We begin with a nanobody modelled against a cyclophilin-like domain-containing protein from Pseudoalteromonas. It sits mostly on the target's loops, using all three CDRs and a little framework.

Here is the target: MHISLTIGETALTGTLLDTPAARDFYAQLPLQVSLSDFAQAEKIADLPKELSLSEAAAGCAGEPGDIAYYAPWGNLAIFYRHTAYAIGLVKLGALTGDLSALLAADGDTMCIRAQ

And here is the starting design: QLQLVESGGGLVQPGGSLRLSCEASGSGFSLYILAWYRQAPGKQRELVAWISAKGKANYADSVKGRFTISRDNAKNTVYLQMNSLRPEDTAIYYCAADLKSEEQSVDHWGKGTPVTVSS

Predicted starting complex, target first:
Amino acid sequence: MHISLTIGETALTGTLLDTPAARDFYAQLPLQVSLSDFAQAEKIADLPKELSLSEAAAGCAGEPGDIAYYAPWGNLAIFYRHTAYAIGLVKLGALTGDLSALLAADGDTMCIRAQ
Amino acid sequence: QLQLVESGGGLVQPGGSLRLSCEASGSGFSLYILAWYRQAPGKQRELVAWISAKGKANYADSVKGRFTISRDNAKNTVYLQMNSLRPEDTAIYYCAADLKSEEQSVDHWGKGTPVTVSS
């Protein structure tokens, strides 16, 4: 599954895994979300609906470029640095573009669409 | 910074029930995600359940419908109610705590409480 992410004039793309959580996320598109920075490692945004954790691992570490869901808080997370393992962090997919455009956007509105 | 002590394990017959407790000492318990893991002899440690600070719970498929995780922040305690126990639930059960923060905390583990399900 492919998605587009737009912040202002900047366009990024991503590829989603074929997992229950990723399919639930894809089914919510299009979305308009408000980004904020967390821990100088990830951009986060609240999601309007929970994602299924069926078949998901207990957690994972964040890797630059990851698109993930943090189930305990119910937010989307897009990583630009490595982070430690977190219980309830579920990978959804990865960005296929230049992370620098993402890093310039703090608090900006991001539009996410199915491709 | 949390120290975790599990209790409530023991010997029980198949189909029986046990309630595990994990009492925490230290500060900030209400902010942590609490989890139960288990490890059977010769196997890797596996997740059983976790519960978020706000009470959202998640379960391994093997225990869904039989086990319930809960927390009592006033007592700094997390519980695992285990019903309809099976011999394959035999393991040492471990309590764990995790906190996602800007300065990242280390995961904390208890010493475990053994559970044996046998006729």
């Amino acid at each position: 599954m492919h998605i587009s992410l737009t912040i202002g004039e900047t366009a990024l793309t991503g590829t989603l895994l074929d997992t229950p959580a990723a399919r639930d996320f894809y089914a919510q598109l299009p979305l308009q979300v408000s980004l904020s920075d967390f821990a100088q490692a990830e951009k986060i945004a609240d999601l309007p609906k929970e994602l299924s954790l069926s078949e998901a691992a207990a957690g994972c570490a964040g890797e630059p470029g990851d698109i993930a869901y943090y189930a305990p808080w119910g937010n989307l997370a897009i990583f630009y640095r490595h982070t430690a393992y977190a219980i309830g962090l579920v990978k959804l997919g990865a960005l296929t573009g230049d992370l620098s455009a993402l890093l310039a956007a703090d608090g900006d509105t991001m539009c996410i669409r199915a491709q | 910074q949390l120290q975790l002590v599990e209790s409530g394990g023991g010997l029980v017959q198949p189909g029986g029930s046990l309630r595990l407790s994990c009492e925490a000492s230290g500060s900030g318990f209400s902010l942590y995600i609490l989890a139960w893991y288990r490890q059977a002899p010769g196997k890797q440690r596996e997740l059983v359940a976790w519960i978020s600070a706000k009470g959202k719970a998640n379960y391994a498929d093997s225990v869904k419908g039989r086990f319930t995780i809960s927390r009592d922040n006033a007592k700094n305690t997390v519980y695992l109610q285990m019903n309809s126990l099976r011999p394959e639930d035999t393991a040492i059960y471990y309590c764990a705590a995790d906190l996602k923060s800007e300065e990242q905390s280390v995961d904390h583990w208890g010493k475990g409480t053994p559970v044996t399900v046998s006729s």

Numbering runs sequentially along each chain, not by an antibody scheme. The binder's Ile33 and Trp50 rest against target Pro72 and Ile87, while its Asp98 hydrogen-bonds to the Ile87 backbone. Binder Lys56 and Lys100 form salt bridges with target Glu50 and Glu42, respectively. Every structure and binding effect you will meet is a computed guess, presumably sensible, but never measured.

## Trial 1: Asp98Ser

First, Asp98Ser shortens the CDR3 residue that holds the backbone of target Ile87. The result is a large predicted loss. The variant cannot be placed reliably; perhaps serine fails to replace the carboxylate's hydrogen bond.

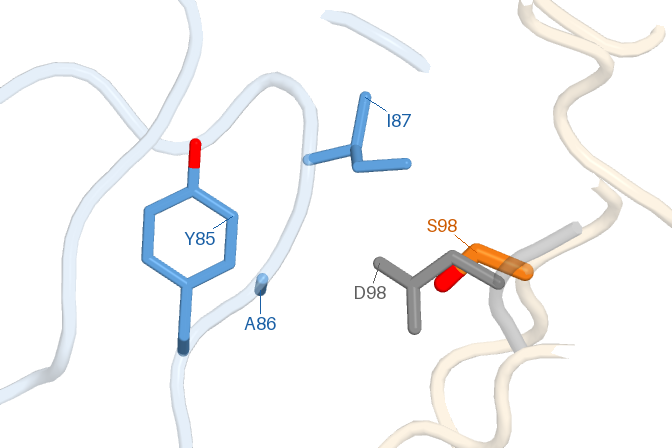
Asp98Ser, with the old side chain gray, the new one orange, and target Tyr85, Ala86 and Ile87 blue. The close-ups each come from a single predicted structure, whose polar contacts are dashed; only those that persist from model to model count as bonds in the text.

## Trial 2: Ser52Lys

In CDR2, Ser52 lies against target Pro72. With Ser52Lys, we expect a weaker binder. Its position is uncertain, but a long, charged side chain may not fit here.

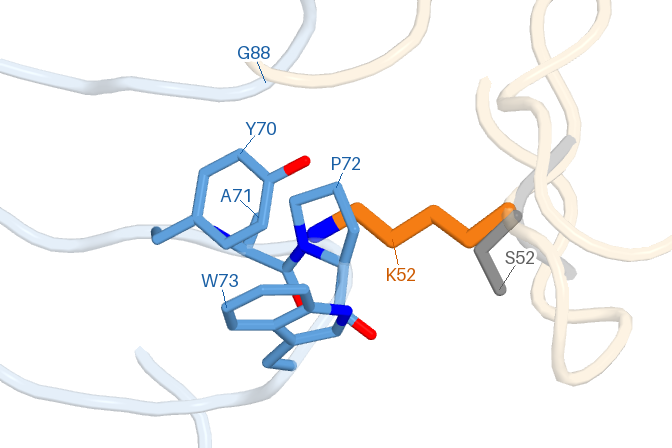
Ser52Lys, laid onto the parent's pose, near target Ala71, Pro72 and Trp73.

## Trial 3: Asp107Ile

Now take Asp107Ile, at a CDR3 position with no consistent target contact. The predicted effect is strongly positive, and this becomes our parent sequence, the base for further edits. Isoleucine meets target Tyr85 and Ile87, probably covering nonpolar surface that suits aspartate poorly. Binder Glu102 also gains contact with target Phe38 and a hydrogen bond to the Ala39 backbone.

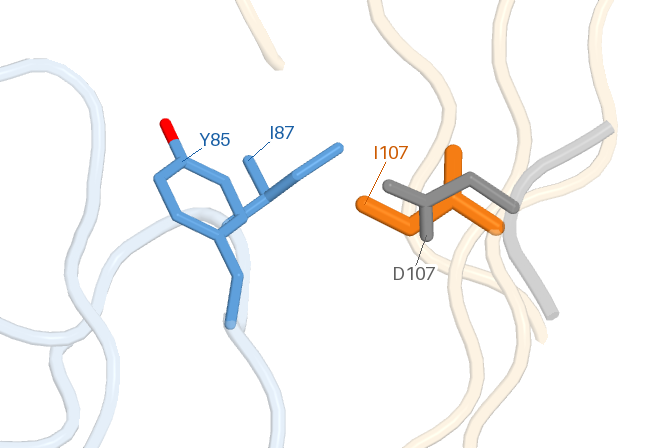
Asp107Ile beside target Tyr85 and Ile87.

## Trial 4: Lys56Arg/Lys100Ala

Lys56Arg/Lys100Ala changes both lysines that pair with target Glu50 and Glu42. This is expected to be a much weaker binder than the parent sequence. No dependable pose emerges. Losing the charge at 100 could matter, but we cannot separate the edits.

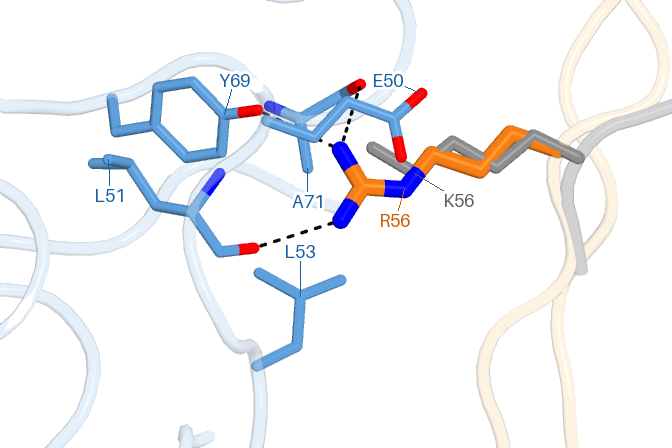
Lys56Arg near target Glu50, Tyr69 and Ala71.

## Trial 5: Ile107His

Ile107His puts a polar ring where isoleucine touches target Tyr85 and Ile87. We get a predicted loss. Histidine keeps both neighbours, but contacts shift elsewhere: some appear, while binder Trp50 loses target Leu53 and Gly88, and binder Ser52 loses Pro72. CDR2 may be seated less well.

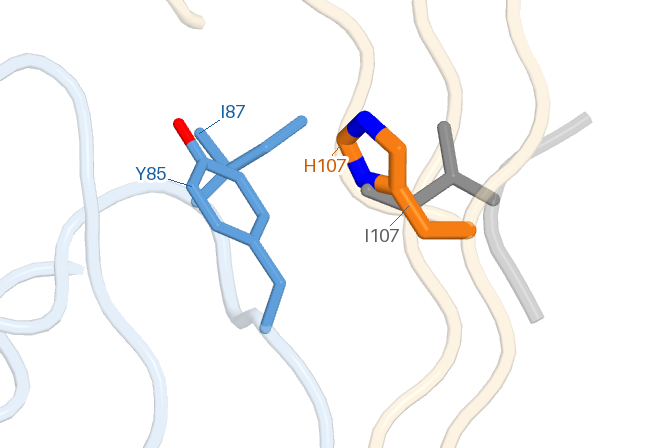
Ile107His beside target Tyr85 and Ile87.

## Trial 6: Lys56Asn

Binder Lys56 reaches both target Glu50 and the Ala71 backbone. For Lys56Asn, the predicted effect is strongly negative. The pose is unresolved, though a shorter, neutral side chain cannot keep the salt bridge, which plausibly explains the cost.

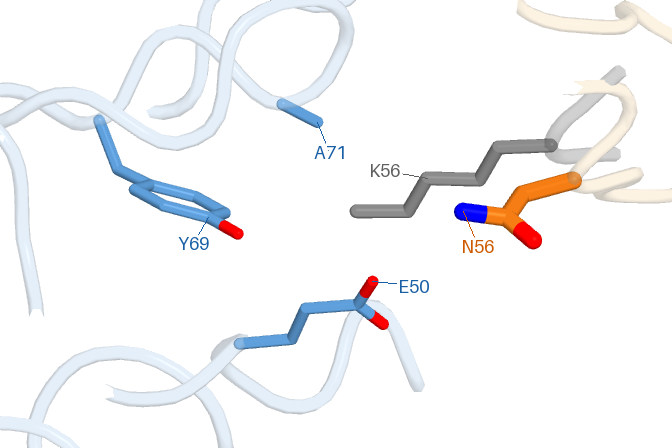
Lys56Asn with target Glu50, Tyr69 and Ala71.

## Trial 7: Ile107Leu

What about Ile107Leu, which moves a branch on the side chain facing target Tyr85 and Ile87? Predicted binding is essentially unchanged, and isoleucine stays. Leucine touches the same pair, suggesting that nonpolar character matters more than exact shape.

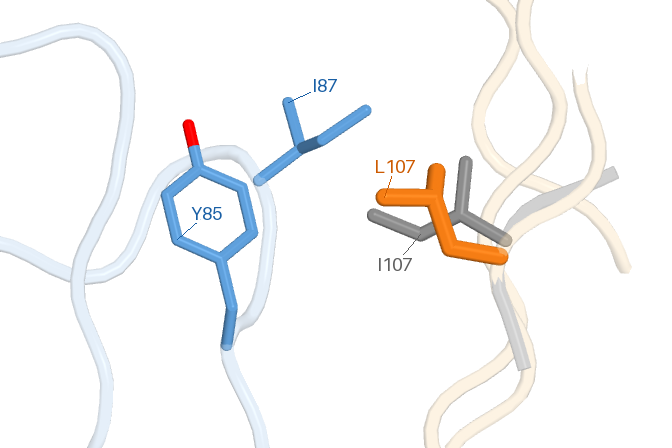
Ile107Leu beside target Tyr85 and Ile87.

## Trial 8: Ser52Thr

Ser52Thr adds a methyl group to the serine against target Pro72. The predicted loss is large. We have no trustworthy pose, but since the hydroxyl survives, crowding is a reasonable suspect.

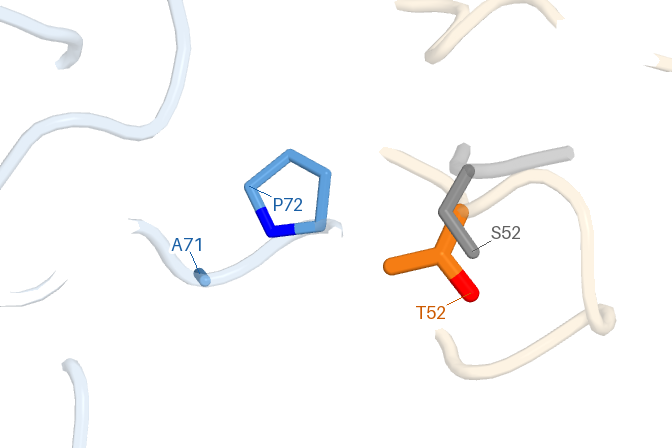
Ser52Thr near target Ala71 and Pro72.

## Trial 9: Ser52Leu

Ser52Leu offers that same target proline a nonpolar partner. A far weaker binder is expected. Again the placement is uncertain. Three chemically different replacements all exceed serine in size, so space is probably tight.

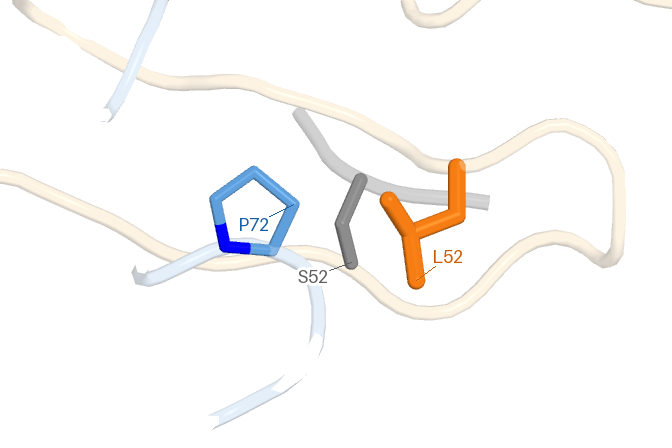
Ser52Leu next to target Pro72.

## Trial 10: Asp98Thr

Back in CDR3, Asp98Thr replaces the aspartate bonded to target Ile87. Here the predicted effect is sharply negative. Threonine only grazes Ile87, without the hydrogen bond, and binder Ile107 loses both target partners. Together with the serine variant, this suggests that aspartate anchors the loop.

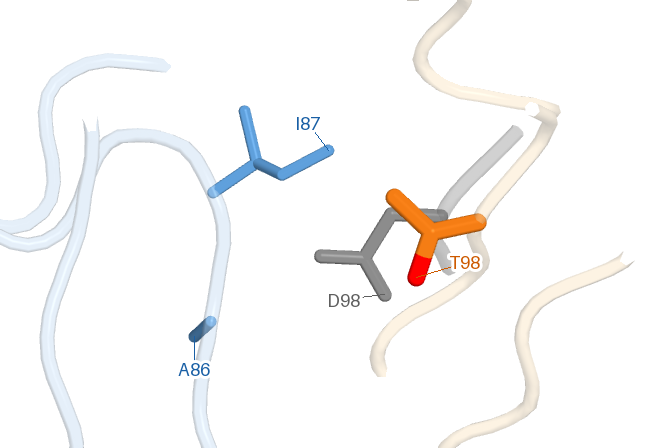
Asp98Thr with target Ala86 and Ile87.

## Trial 11: Ile33Val

Ile33Val trims a carbon from a CDR1 residue that, in the current parent sequence, touches just target Pro72. This is expected to be a stronger binder, and we carry it forward. Valine contacts both Pro72 and Ile87, while binder Lys56 adds a hydrogen bond to target Tyr69. The smaller residue may let the surfaces settle together.

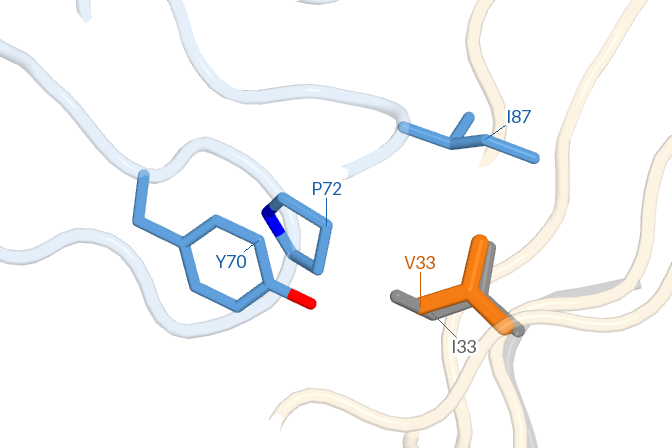
Ile33Val among target Tyr70, Pro72 and Ile87.

## Trial 12: Ala57Thr/Ala96Val

Ala57Thr/Ala96Val enlarges two binder alanines: Ala57 in CDR2 has no steady target partner, and Ala96 in CDR3 brushes target Ile87. The pair brings a predicted gain, and both join the parent sequence. Val96 now sits against Ile87, and framework Tyr37 hydrogen-bonds to target Tyr85. Fuller packing is a plausible reason, although Thr57, still without a partner, could contribute indirectly.

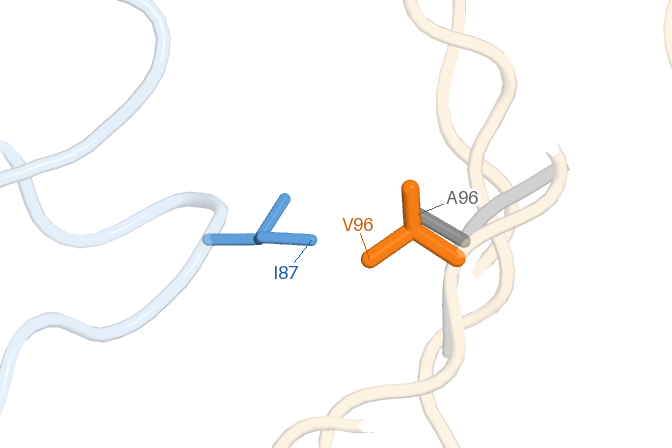
Ala96Val beside target Ile87.

## Trial 13: Lys100Arg

Binder Lys100 lies among target Phe38, Tyr70 and Trp73 while pairing with Glu42. Lys100Arg leaves predicted binding about level, so lysine remains. Arginine preserves those contacts and adds target Ala86. Either long, positive side chain seems to serve.

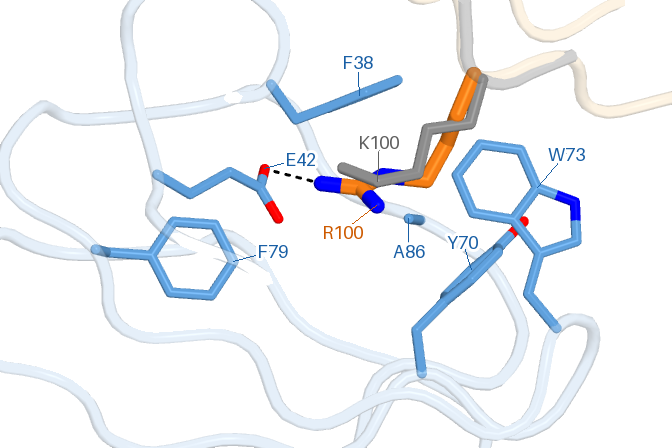
Lys100Arg among target Phe38, Glu42, Tyr70, Trp73 and Ala86.

## Trial 14: Asn58Leu/Lys100His

Asn58Leu/Lys100His changes that lysine along with the CDR2 asparagine touching target Leu53. The predicted effect is negative. Leucine keeps Leu53 and histidine keeps the aromatic neighbours, but the salt bridge disappears, as does binder Val96's contact with target Ile87. The missing charge is a likely factor, though neither edit is tested alone.

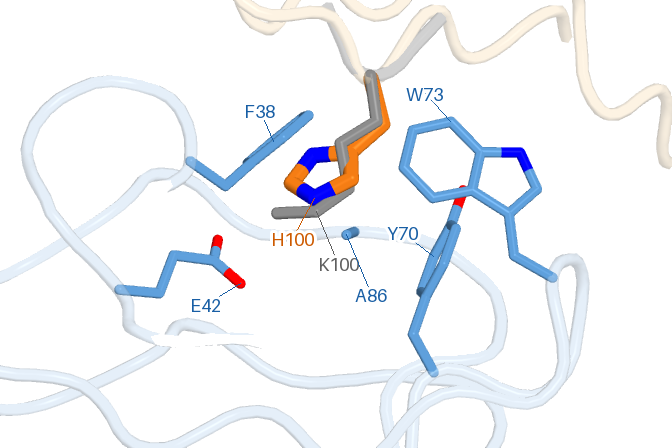
Lys100His among target Phe38, Glu42, Tyr70 and Trp73.

## Trial 15: Lys100Tyr

Lys100Tyr brings a ring into lysine's place beside the target's aromatics and Glu42. We expect weaker binding. Tyrosine retains the aromatic contacts and hydrogen-bonds to Glu42, probably a poor substitute for a salt bridge. Binder Val33 and Val96 also lose target Ile87, and binder Tyr37 loses its bond to Tyr85.

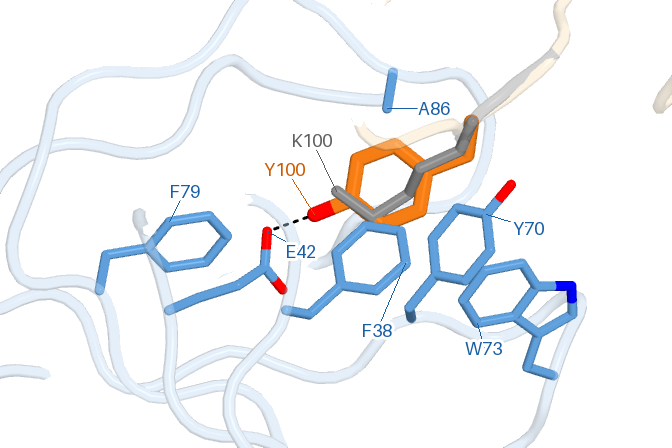
Lys100Tyr among target Phe38, Glu42, Tyr70 and Trp73.

## Trial 16: Asn58Tyr/Ser101Thr

Asn58Tyr/Ser101Thr alters the asparagine on target Leu53 and a CDR3 serine that skims target Phe38 and Ala39. Together they give a predicted loss. Their own contacts persist and do not explain it. Elsewhere, binder Val33 loses target Ile87, and binder Tyr37 loses its Ala58 contact and Tyr85 bond, hinting at a shifted fit.

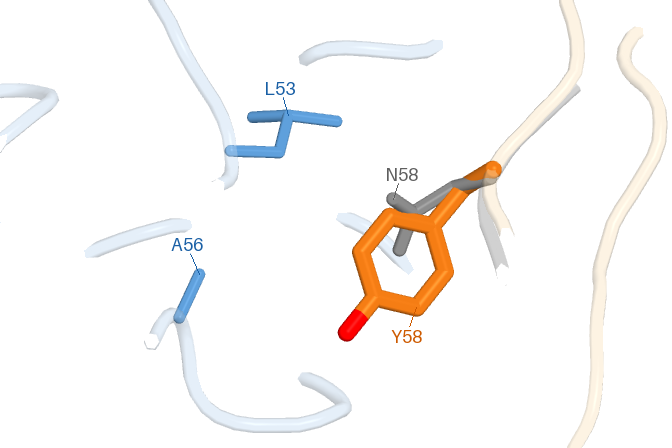
Asn58Tyr near target Leu53 and Ala56.

## Trial 17: Glu102Tyr

Glu102Tyr replaces the CDR3 glutamate that touches target Phe38 and bonds to the Ala39 backbone. The variant is expected to be a weaker binder. Tyrosine touches both residues but lacks the hydrogen bond. That may be the cost, along with contacts lost around target Tyr85 and Ile87.

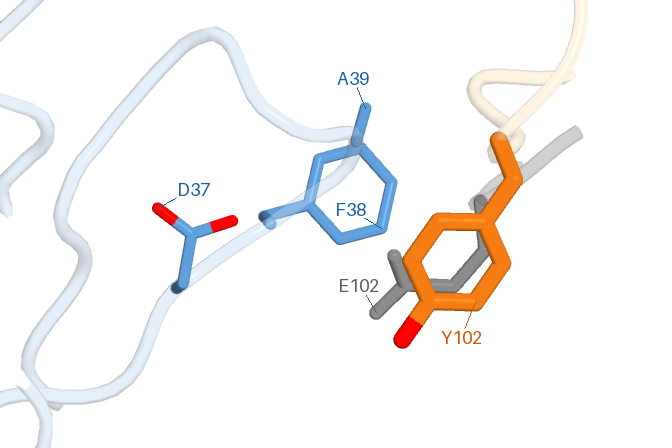
Glu102Tyr beside target Asp37, Phe38 and Ala39.

## What this target wants

The best design in the series carries Ile33Val/Ala57Thr/Ala96Val/Asp107Ile. It has a confidently modelled interface and is expected to be a much stronger binder than the start.

Here is its sequence: QLQLVESGGGLVQPGGSLRLSCEASGSGFSLYVLAWYRQAPGKQRELVAWISAKGKTNYADSVKGRFTISRDNAKNTVYLQMNSLRPEDTAIYYCVADLKSEEQSVIHWGKGTPVTVSS

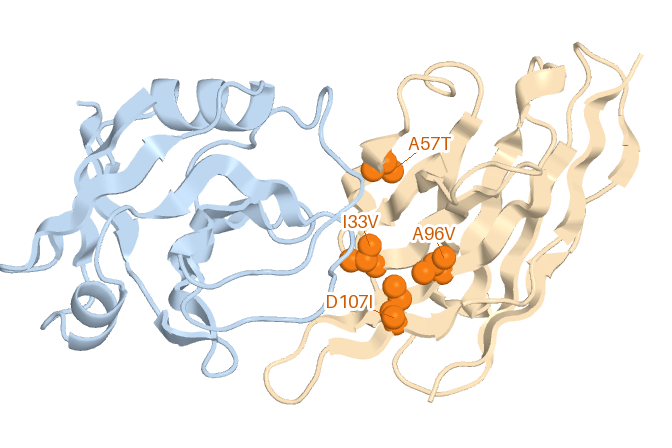
The whole final complex, with the target pale blue, the binder pale orange, and side chains that differ from the start as orange spheres.

So what should you take away? The predictions favor snug nonpolar packing around target Pro72 and Ile87, supplied by binder Val33, Trp50 and Val96, the last tested only alongside Thr57. At binder position 107 they prefer isoleucine or leucine to aspartate or histidine, although Ile107 is not among the final model's steady contacts.

Around that core, they favor specific polar partners on the binder: Asp98 and Glu102 for the target's backbone, Lys56 for target Glu50, and lysine or arginine at 100 to lie along the aromatics and reach target Glu42. They argue against enlarging binder Ser52, and against trading those charged anchors for neutral side chains, even ones that keep the same neighbours.